# Shaping a minibinder against a Ruminococcus SLOG family protein

An exposed isoleucine lies at the heart of the site on our target, a SLOG family protein from Ruminococcus. Nonpolar side chains from two helices surround it, with lysines, arginines and tyrosines around the rim.

The target: MRIAIVGSRNLTVSMETLEKVLPWYTDEILSGGARGIDSCAKQYAKMKNMKYIEYLPEYEKYGRSAPLVRNIKLIVDSPMVYAFWDGKSRGTKYVISNCRKMGIPCKVFLLIDDDYTEVTPLD

The starting design, a 65-residue minibinder: MSEEQKEMLEEMVKKAREFVKNGGDDDEEEQDMLFDNFADLIGQAEDEEDKKYYEEAIFEAFKPQ

Modelled complex:
Amino acid sequence: MRIAIVGSRNLTVSMETLEKVLPWYTDEILSGGARGIDSCAKQYAKMKNMKYIEYLPEYEKYGRSAPLVRNIKLIVDSPMVYAFWDGKSRGTKYVISNCRKMGIPCKVFLLIDDDYTEVTPLD
Amino acid sequence: MSEEQKEMLEEMVKKAREFVKNGGDDDEEEQDMLFDNFADLIGQAEDEEDKKYYEEAIFEAFKPQ
């Protein structure tokens, strides 16, 4: 299954946590290629020898709209999103809300005292 | 696609083209609102064929002229 891993550039997540929370049938990781959570997702995919797809802005095609189009494409191409969130990041909050609107399953892991806990989007 | 969804698509295409004409502003708030508007349209699509049609039309609208 293809899973997008999203979160802020200021957060990290351990390989142990990713191994614990990701479904056993995960075989492809998508990310935006940024620092932080995205970098952790890249490391995990390499460690597990998974297919890894990095969505980078396509400036030749979209000009200065490329970052926005990249963000949209990453999410619409994802049958499942795993969001790692400090409860404060505005960018991650929008990703969660947009997934709900589009009917894309999104699991949210809230950082509490250096540990991630899965929460329901309504919490 | 319903008449309401047709109007939503036309408005989203218009917003995307204005964003391009304005130089693809780096304003994060405007980008968030555009994604939010896109998500509203996709969430109301009747089937997967309509979703793909909306995506293609909107991505094309974001291309420079």
């Amino acid at each position: 299954m293809r899973i997008a891993i999203v979160g802020s550039r200021n957060l990290t997540v351990s390989m142990e946590t990713l191994e614990k929370v990701l479904p056993w049938y995960t075989d492809e990781i998508l990310s935006g290629g940024a620092r932080g959570i995205d970098s952790c997702a890249k490391q995990y995919a390499k460690m597990k020898n998974m297919k890894y797809i990095e969505y980078l802005p396509e400036y030749e095609k979209y000009g200065r709209s490329a970052p926005l189009v990249r963000n949209i494409k990453l999410i619409v191409d994802s049958p499942m999103v795993y969001a790692f969130w400090d409860g404060k990041s505005r960018g991650t909050k929008y990703v969660i809300s947009n997934c709900r609107k589009m009917g894309i399953p999104c699991k949210v892991f809230l950082l509490i005292d250096d540990d991630y806990t899965e929460v329901t989007p309504l919490d | 696609m319903s008449e309401e969804q047709k109007e939503m698509l036309e408005e989203m295409v218009k917003k995307a083209r204005e964003f391009v004409k304005n130089g693809g502003d780096d304003d994060e708030e405007e980008q968030d609102m555009l994604f939010d508007n896109f998500a509203d349209l996709i969430g109301q699509a009747e089937d997967e064929e309509d979703k793909k049609y909306y995506e293609e039309a909107i991505f094309e609208a974001f291309k420079p002229q």

Every structure here is computed, and each effect reflects a model's assessment of the interface rather than a measurement.

The binder's second helix lays F35 and F38 against that isoleucine, target I72, while its third helix brings F59 and F62 to the same nonpolar patch. Each round makes substitutions in the working design, the best one so far.

## The central patch and its borders

What happens with K6R/F19Y/Q31Y? Predicted affinity is far lower. Binder K6 has no steady target contact, F19 rests on target S65, and Q31 lies against target L68. The variant cannot be placed reliably, so contacts cannot tell us which substitution is responsible.

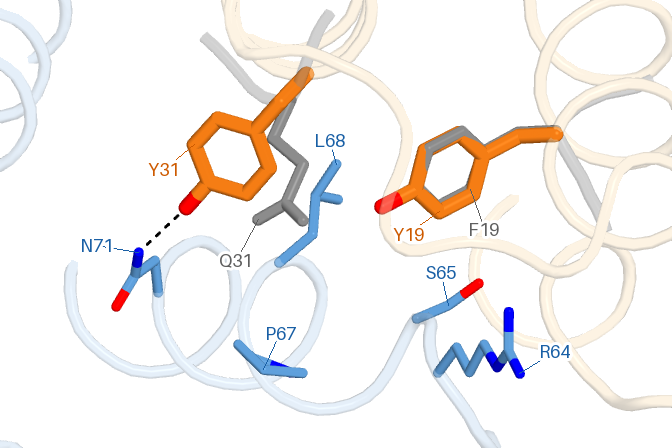
Binder Q31Y and F19Y near target S65 and L68, with old side chains gray, new ones orange and target residues blue. Each close-up shows one of several predicted models, with close polar atoms joined by dashes; the description keeps to bonds found in a majority of the models.

How does K21R/F35W fare? It lowers predicted affinity. Binder position 21 has no lasting contact in either form. At 35, tryptophan keeps target I72, I75, N98 and M102 but trades N71 for L68. The larger ring may fit this hollow less well, though it is not tested alone.

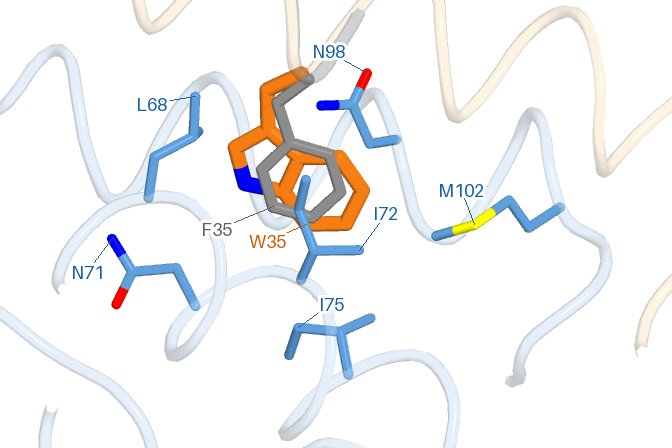
Binder F35W among target L68, N71, I72, I75, N98 and M102.

And F19L/G23W/D36I? Predicted affinity drops sharply. Originally, binder F19 touches target S65, the G23 backbone hydrogen-bonds to target R64, and D36 pairs with target K101. Isoleucine cannot form that salt bridge, but without a dependable model of the new complex, the cause stays open.

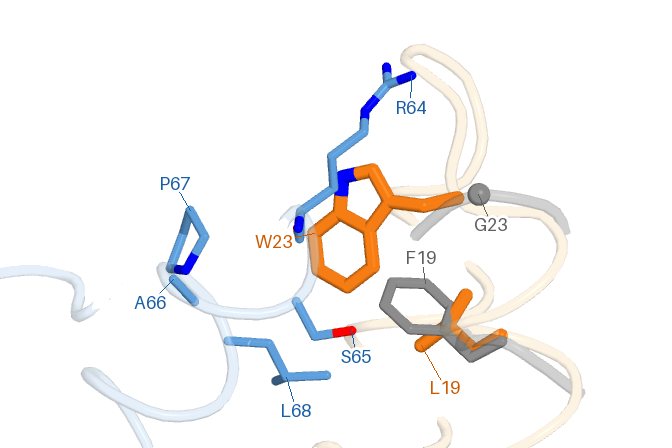
Binder G23W and F19L, laid onto the earlier design's pose, near target R64 and S65.

What should we expect from D32Y/F62L/P64K? Predicted affinity is higher, and this becomes the working design. Where binder D32 touches only target Y94, tyrosine spreads across R90, G91 and Y94. Binder L62 keeps phenylalanine's partners, target S65, L68 and V69. In the tail, K64 retains proline's contact with target Y62, adds G63, and hydrogen-bonds to the backbones of target E60 and K61. Elsewhere, binder F35 gains target L68, and both F35 and F38 lose target M102.

Tyrosine offers a broad packing surface, and lysine has hydrogen-bond donors that proline lacks. Either could help, but the three substitutions share the credit.

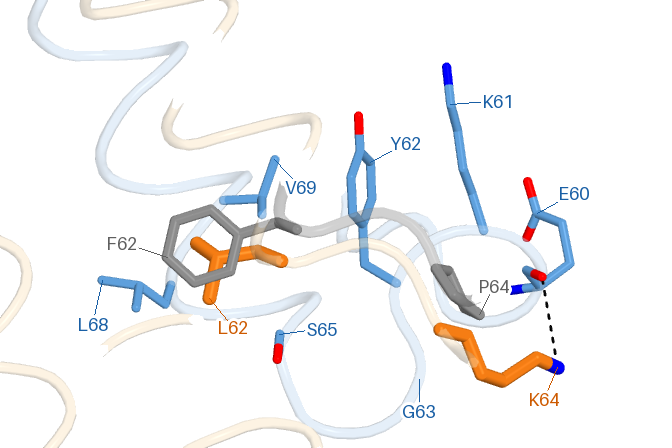
Binder F62L and P64K beside target E60, K61, Y62, S65, L68 and V69.

Does the modest chemical change of L34I/L62M matter? Yes, predicted affinity is much lower. Binder L34 and L62 both touch target L68. Isoleucine at 34 loses steady contact, and methionine at 62 leaves target S65, L68 and V69 for Y62. This suggests that shape matters here as well as nonpolar character.

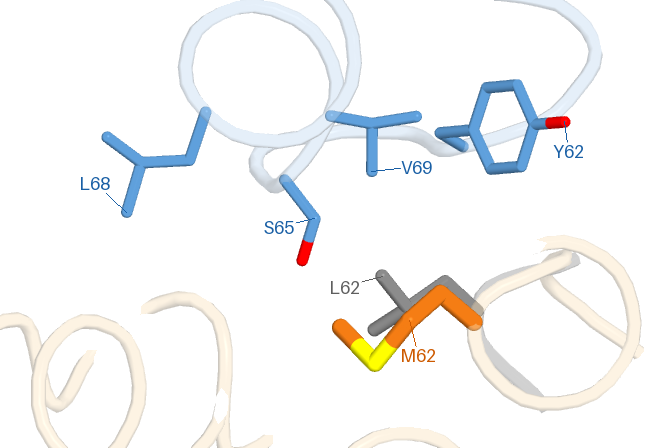
Binder L62M near target Y62, S65, L68 and V69.

## Along the binder's second helix

Where does M33L/D36P take us? To far lower predicted affinity. Binder M33 only grazes target Y94, while leucine settles against target R90. Proline at 36 gives up the salt bridge to target K101 and hardly reaches the surface. It may also distort the helix, which would fit binder L34 losing target L68.

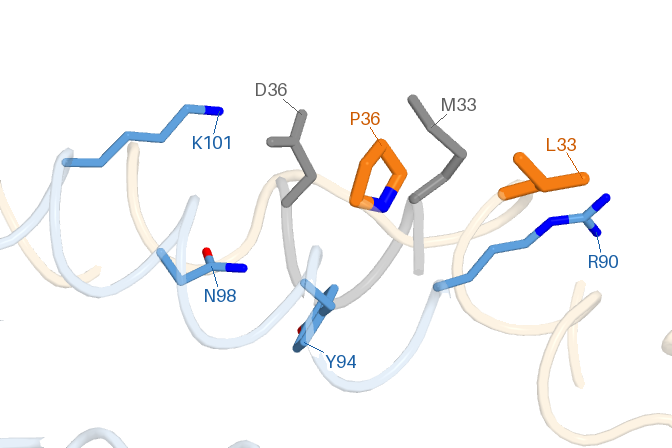
Binder D36P and M33L facing target R90, Y94, N98 and K101.

What about F35I/D40E/L62F? Predicted affinity falls. Binder I35 holds target L68 and I72 but loses N71, I75 and N98. Binder E40 preserves the salt bridge to target K101, and the restored F62 misses target L68. Lost reach at 35 is a plausible cause, though it is not isolated.

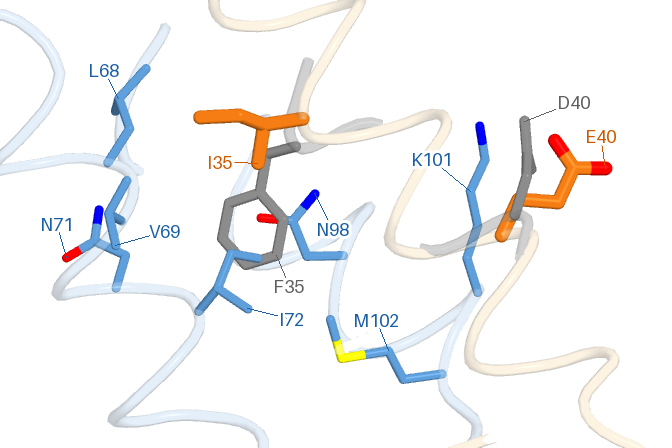
Binder F35I and D40E near target L68, I72, N98 and K101.

## The loops and the charged rim

How does the interface respond to F19R/K63I? With a large fall in predicted affinity. Binder R19 replaces packing on target S65 with hydrogen bonds to S65 and the R64 backbone. Binder I63 keeps target Y62 and lies against target K61, removing a positive charge from beside that lysine. Both changes look reasonable, and the contacts do not explain the result.

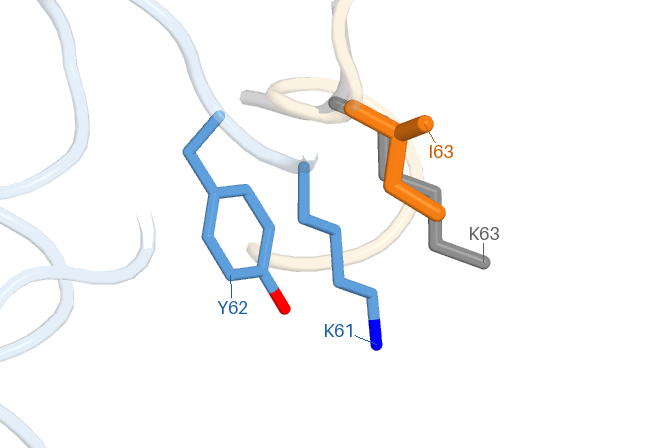
Binder K63I beside target K61 and Y62.

What follows from D26E/E29W/K64M? Predicted affinity is far lower. Binder E26 keeps its charge but loses the salt bridge to target R64. Binder E29 pairs with target R90 and hydrogen-bonds to Y94, whereas tryptophan merely brushes them. Binder M64 keeps the backbone bond to target K61 but not the bond to E60. Together, these polar losses may account for the decline.

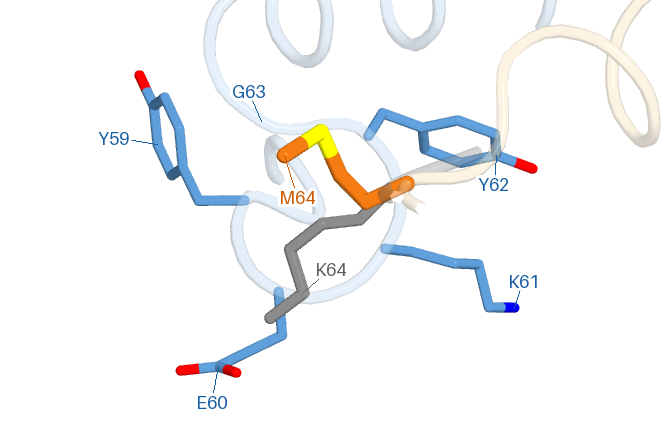
Binder K64M alongside target E60, K61, Y62 and G63.

Which way does G43W/K64E move the design? Predicted affinity goes steeply down. Binder G43 scarcely meets target K101 and M102, while tryptophan covers both and G103. Binder E64 retains only the backbone bond to target K61, and its negative charge may be unwelcome near target E60. Added bulk at 43 could also contribute.

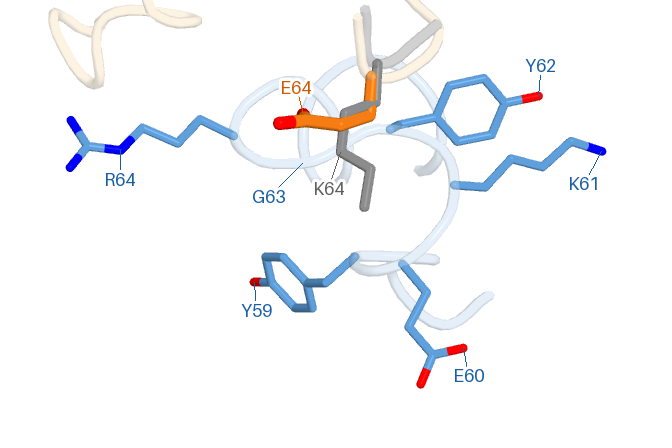
Binder K64E near target E60, K61, Y62 and G63.

## The binder's aromatic cluster

What does E29M/F59P do? It leaves predicted affinity much lower, and no trustworthy pose emerges. Methionine cannot reproduce binder E29's salt bridge to target R90. Proline removes the ring that covers target V69, I72 and K73, and may disrupt the binder's third helix.

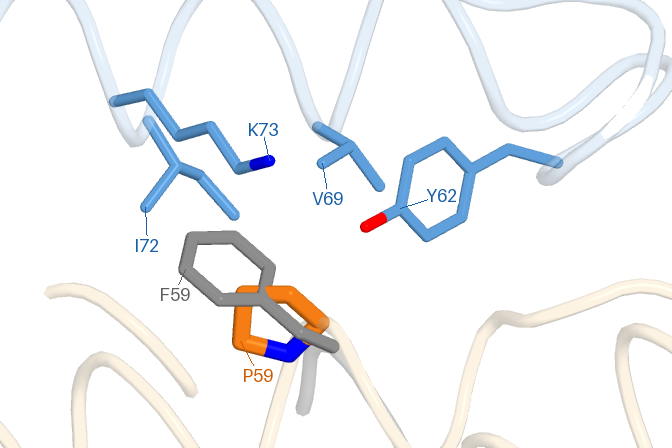
Binder F59P near target Y62, V69, I72 and K73.

How about F35M/E55F/F59Y? Predicted affinity comes out far lower. Binder F55 still touches target V76, and binder Y59 keeps target V69, I72 and K73. Methionine at 35 loses target I75, while binder F38 slips off target V76. A flexible chain may fill the hollow less well than a ring, but these small contact changes hardly explain so large a fall.

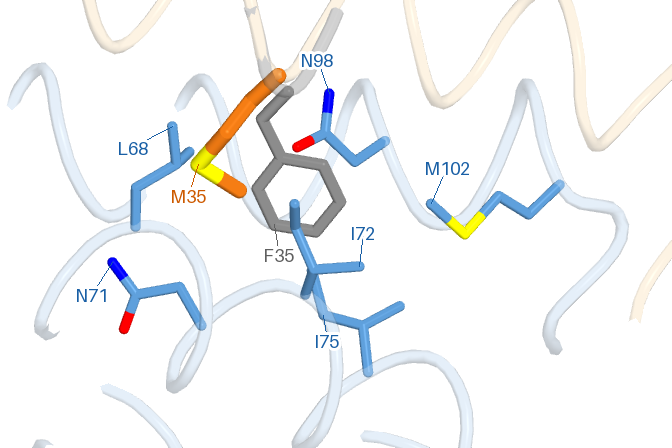
Binder F35M among target L68, N71, I72, I75 and N98.

What would you guess for M12I/F35L? The loss in predicted affinity is large. Neither residue at binder position 12 steadily meets the target. Leucine at 35 keeps target I72 and N98 but loses L68, N71 and I75. Phenylalanine again seems the better fit, although M12I could affect the binder's own fold.

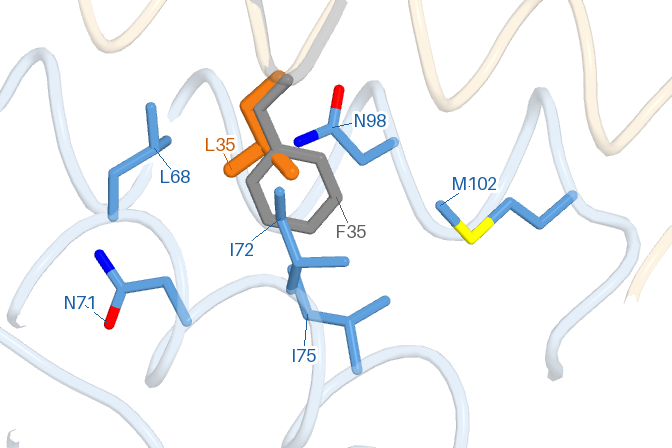
Binder F35L with target L68, N71, I72, I75 and N98.

## Around target R64 and S65

What comes of D26L/L62V? Much lower predicted affinity. Leucine at binder 26 has no charge to pair with target R64 and loses contact. The shorter valine at 62 touches target Y62 and S65 but misses L68 and V69. As with methionine there, leaving that nonpolar pair may be costly.

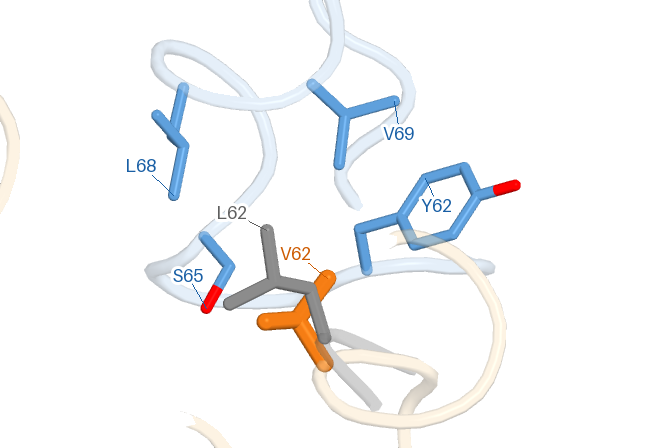
Binder L62V near target Y62, S65, L68 and V69.

How does a round with G24W/F38V turn out? Predicted affinity is lower. Binder G24 just skims target R64, while tryptophan lies against R64 and S65 and hydrogen-bonds to the serine. Valine at 38, however, loses target I72 and V76, and binder L34 loses target L68. New contact at the rim apparently fails to repay lost central packing.

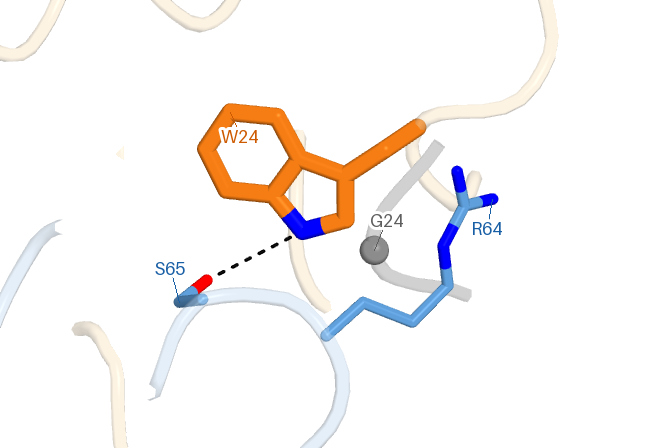
Binder G24W beside target R64 and S65.

And what of F19Y/G23P? Predicted affinity is higher, and both substitutions join the working design. Binder Y19 still rests on target S65, while P23 replaces glycine's backbone hydrogen bond to target R64 with packing. Binder D26 switches from target R64 to R90, binder E28 also pairs with R90, and binder Q31 gains a hydrogen bond to the R64 backbone.

Proline may steady the loop in a useful shape, but neither substitution is tested alone. F19Y also appears in the first round, a reminder that a group's outcome is no verdict on each member.

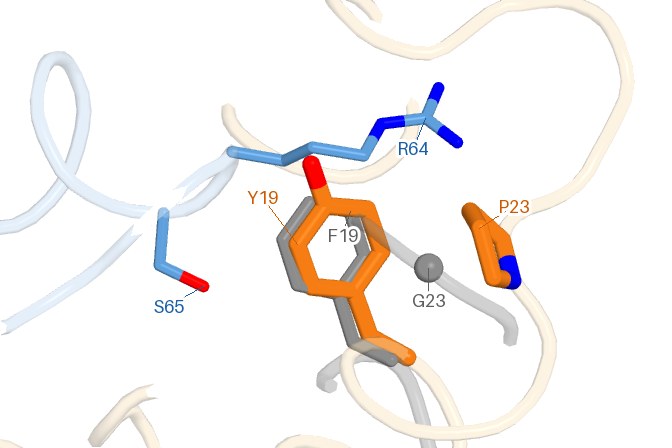
Binder F19Y and G23P beside target R64 and S65.

## The whole interface

The best design overall carries F19Y/G23P/D32Y/F62L/P64K, and its interface is predicted with confidence.

Its sequence: MSEEQKEMLEEMVKKAREYVKNPGDDDEEEQYMLFDNFADLIGQAEDEEDKKYYEEAIFEALKKQ

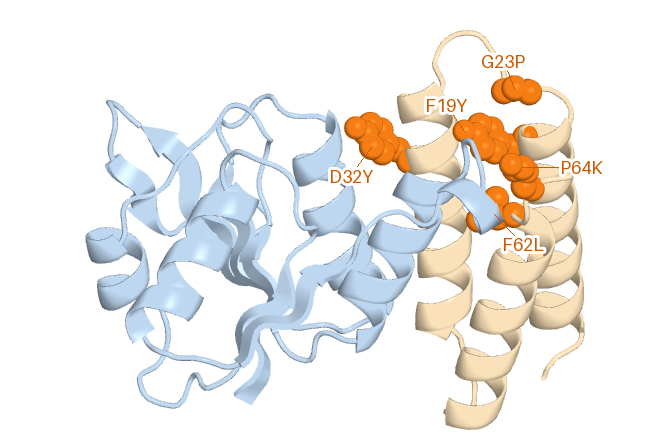
The final complex, with the target pale blue, the binder pale orange and side chains that differ from the start as orange spheres.

So what does this target want? The predictions favor a closely fitted nonpolar center: phenylalanines at binder 35, 38 and 59 around target I72, and leucines at 34 and 62 against target L68. At the rim they favor acidic binder residues, with D26, E28 and E29 meeting target R90, D27 meeting target R64, and D36 and D40 meeting target K101. They also favor tyrosines at binder 19 and 32, proline at 23 and lysine at 64, in the combinations tried.

They lean against prolines within the contacting helices, nonpolar replacements for the salt-bridging acids, and trading central packing for bulk at the edge. Position 35 gives the most repeated warning: tryptophan, isoleucine, methionine and leucine each accompany lower predicted affinity, though always alongside other substitutions.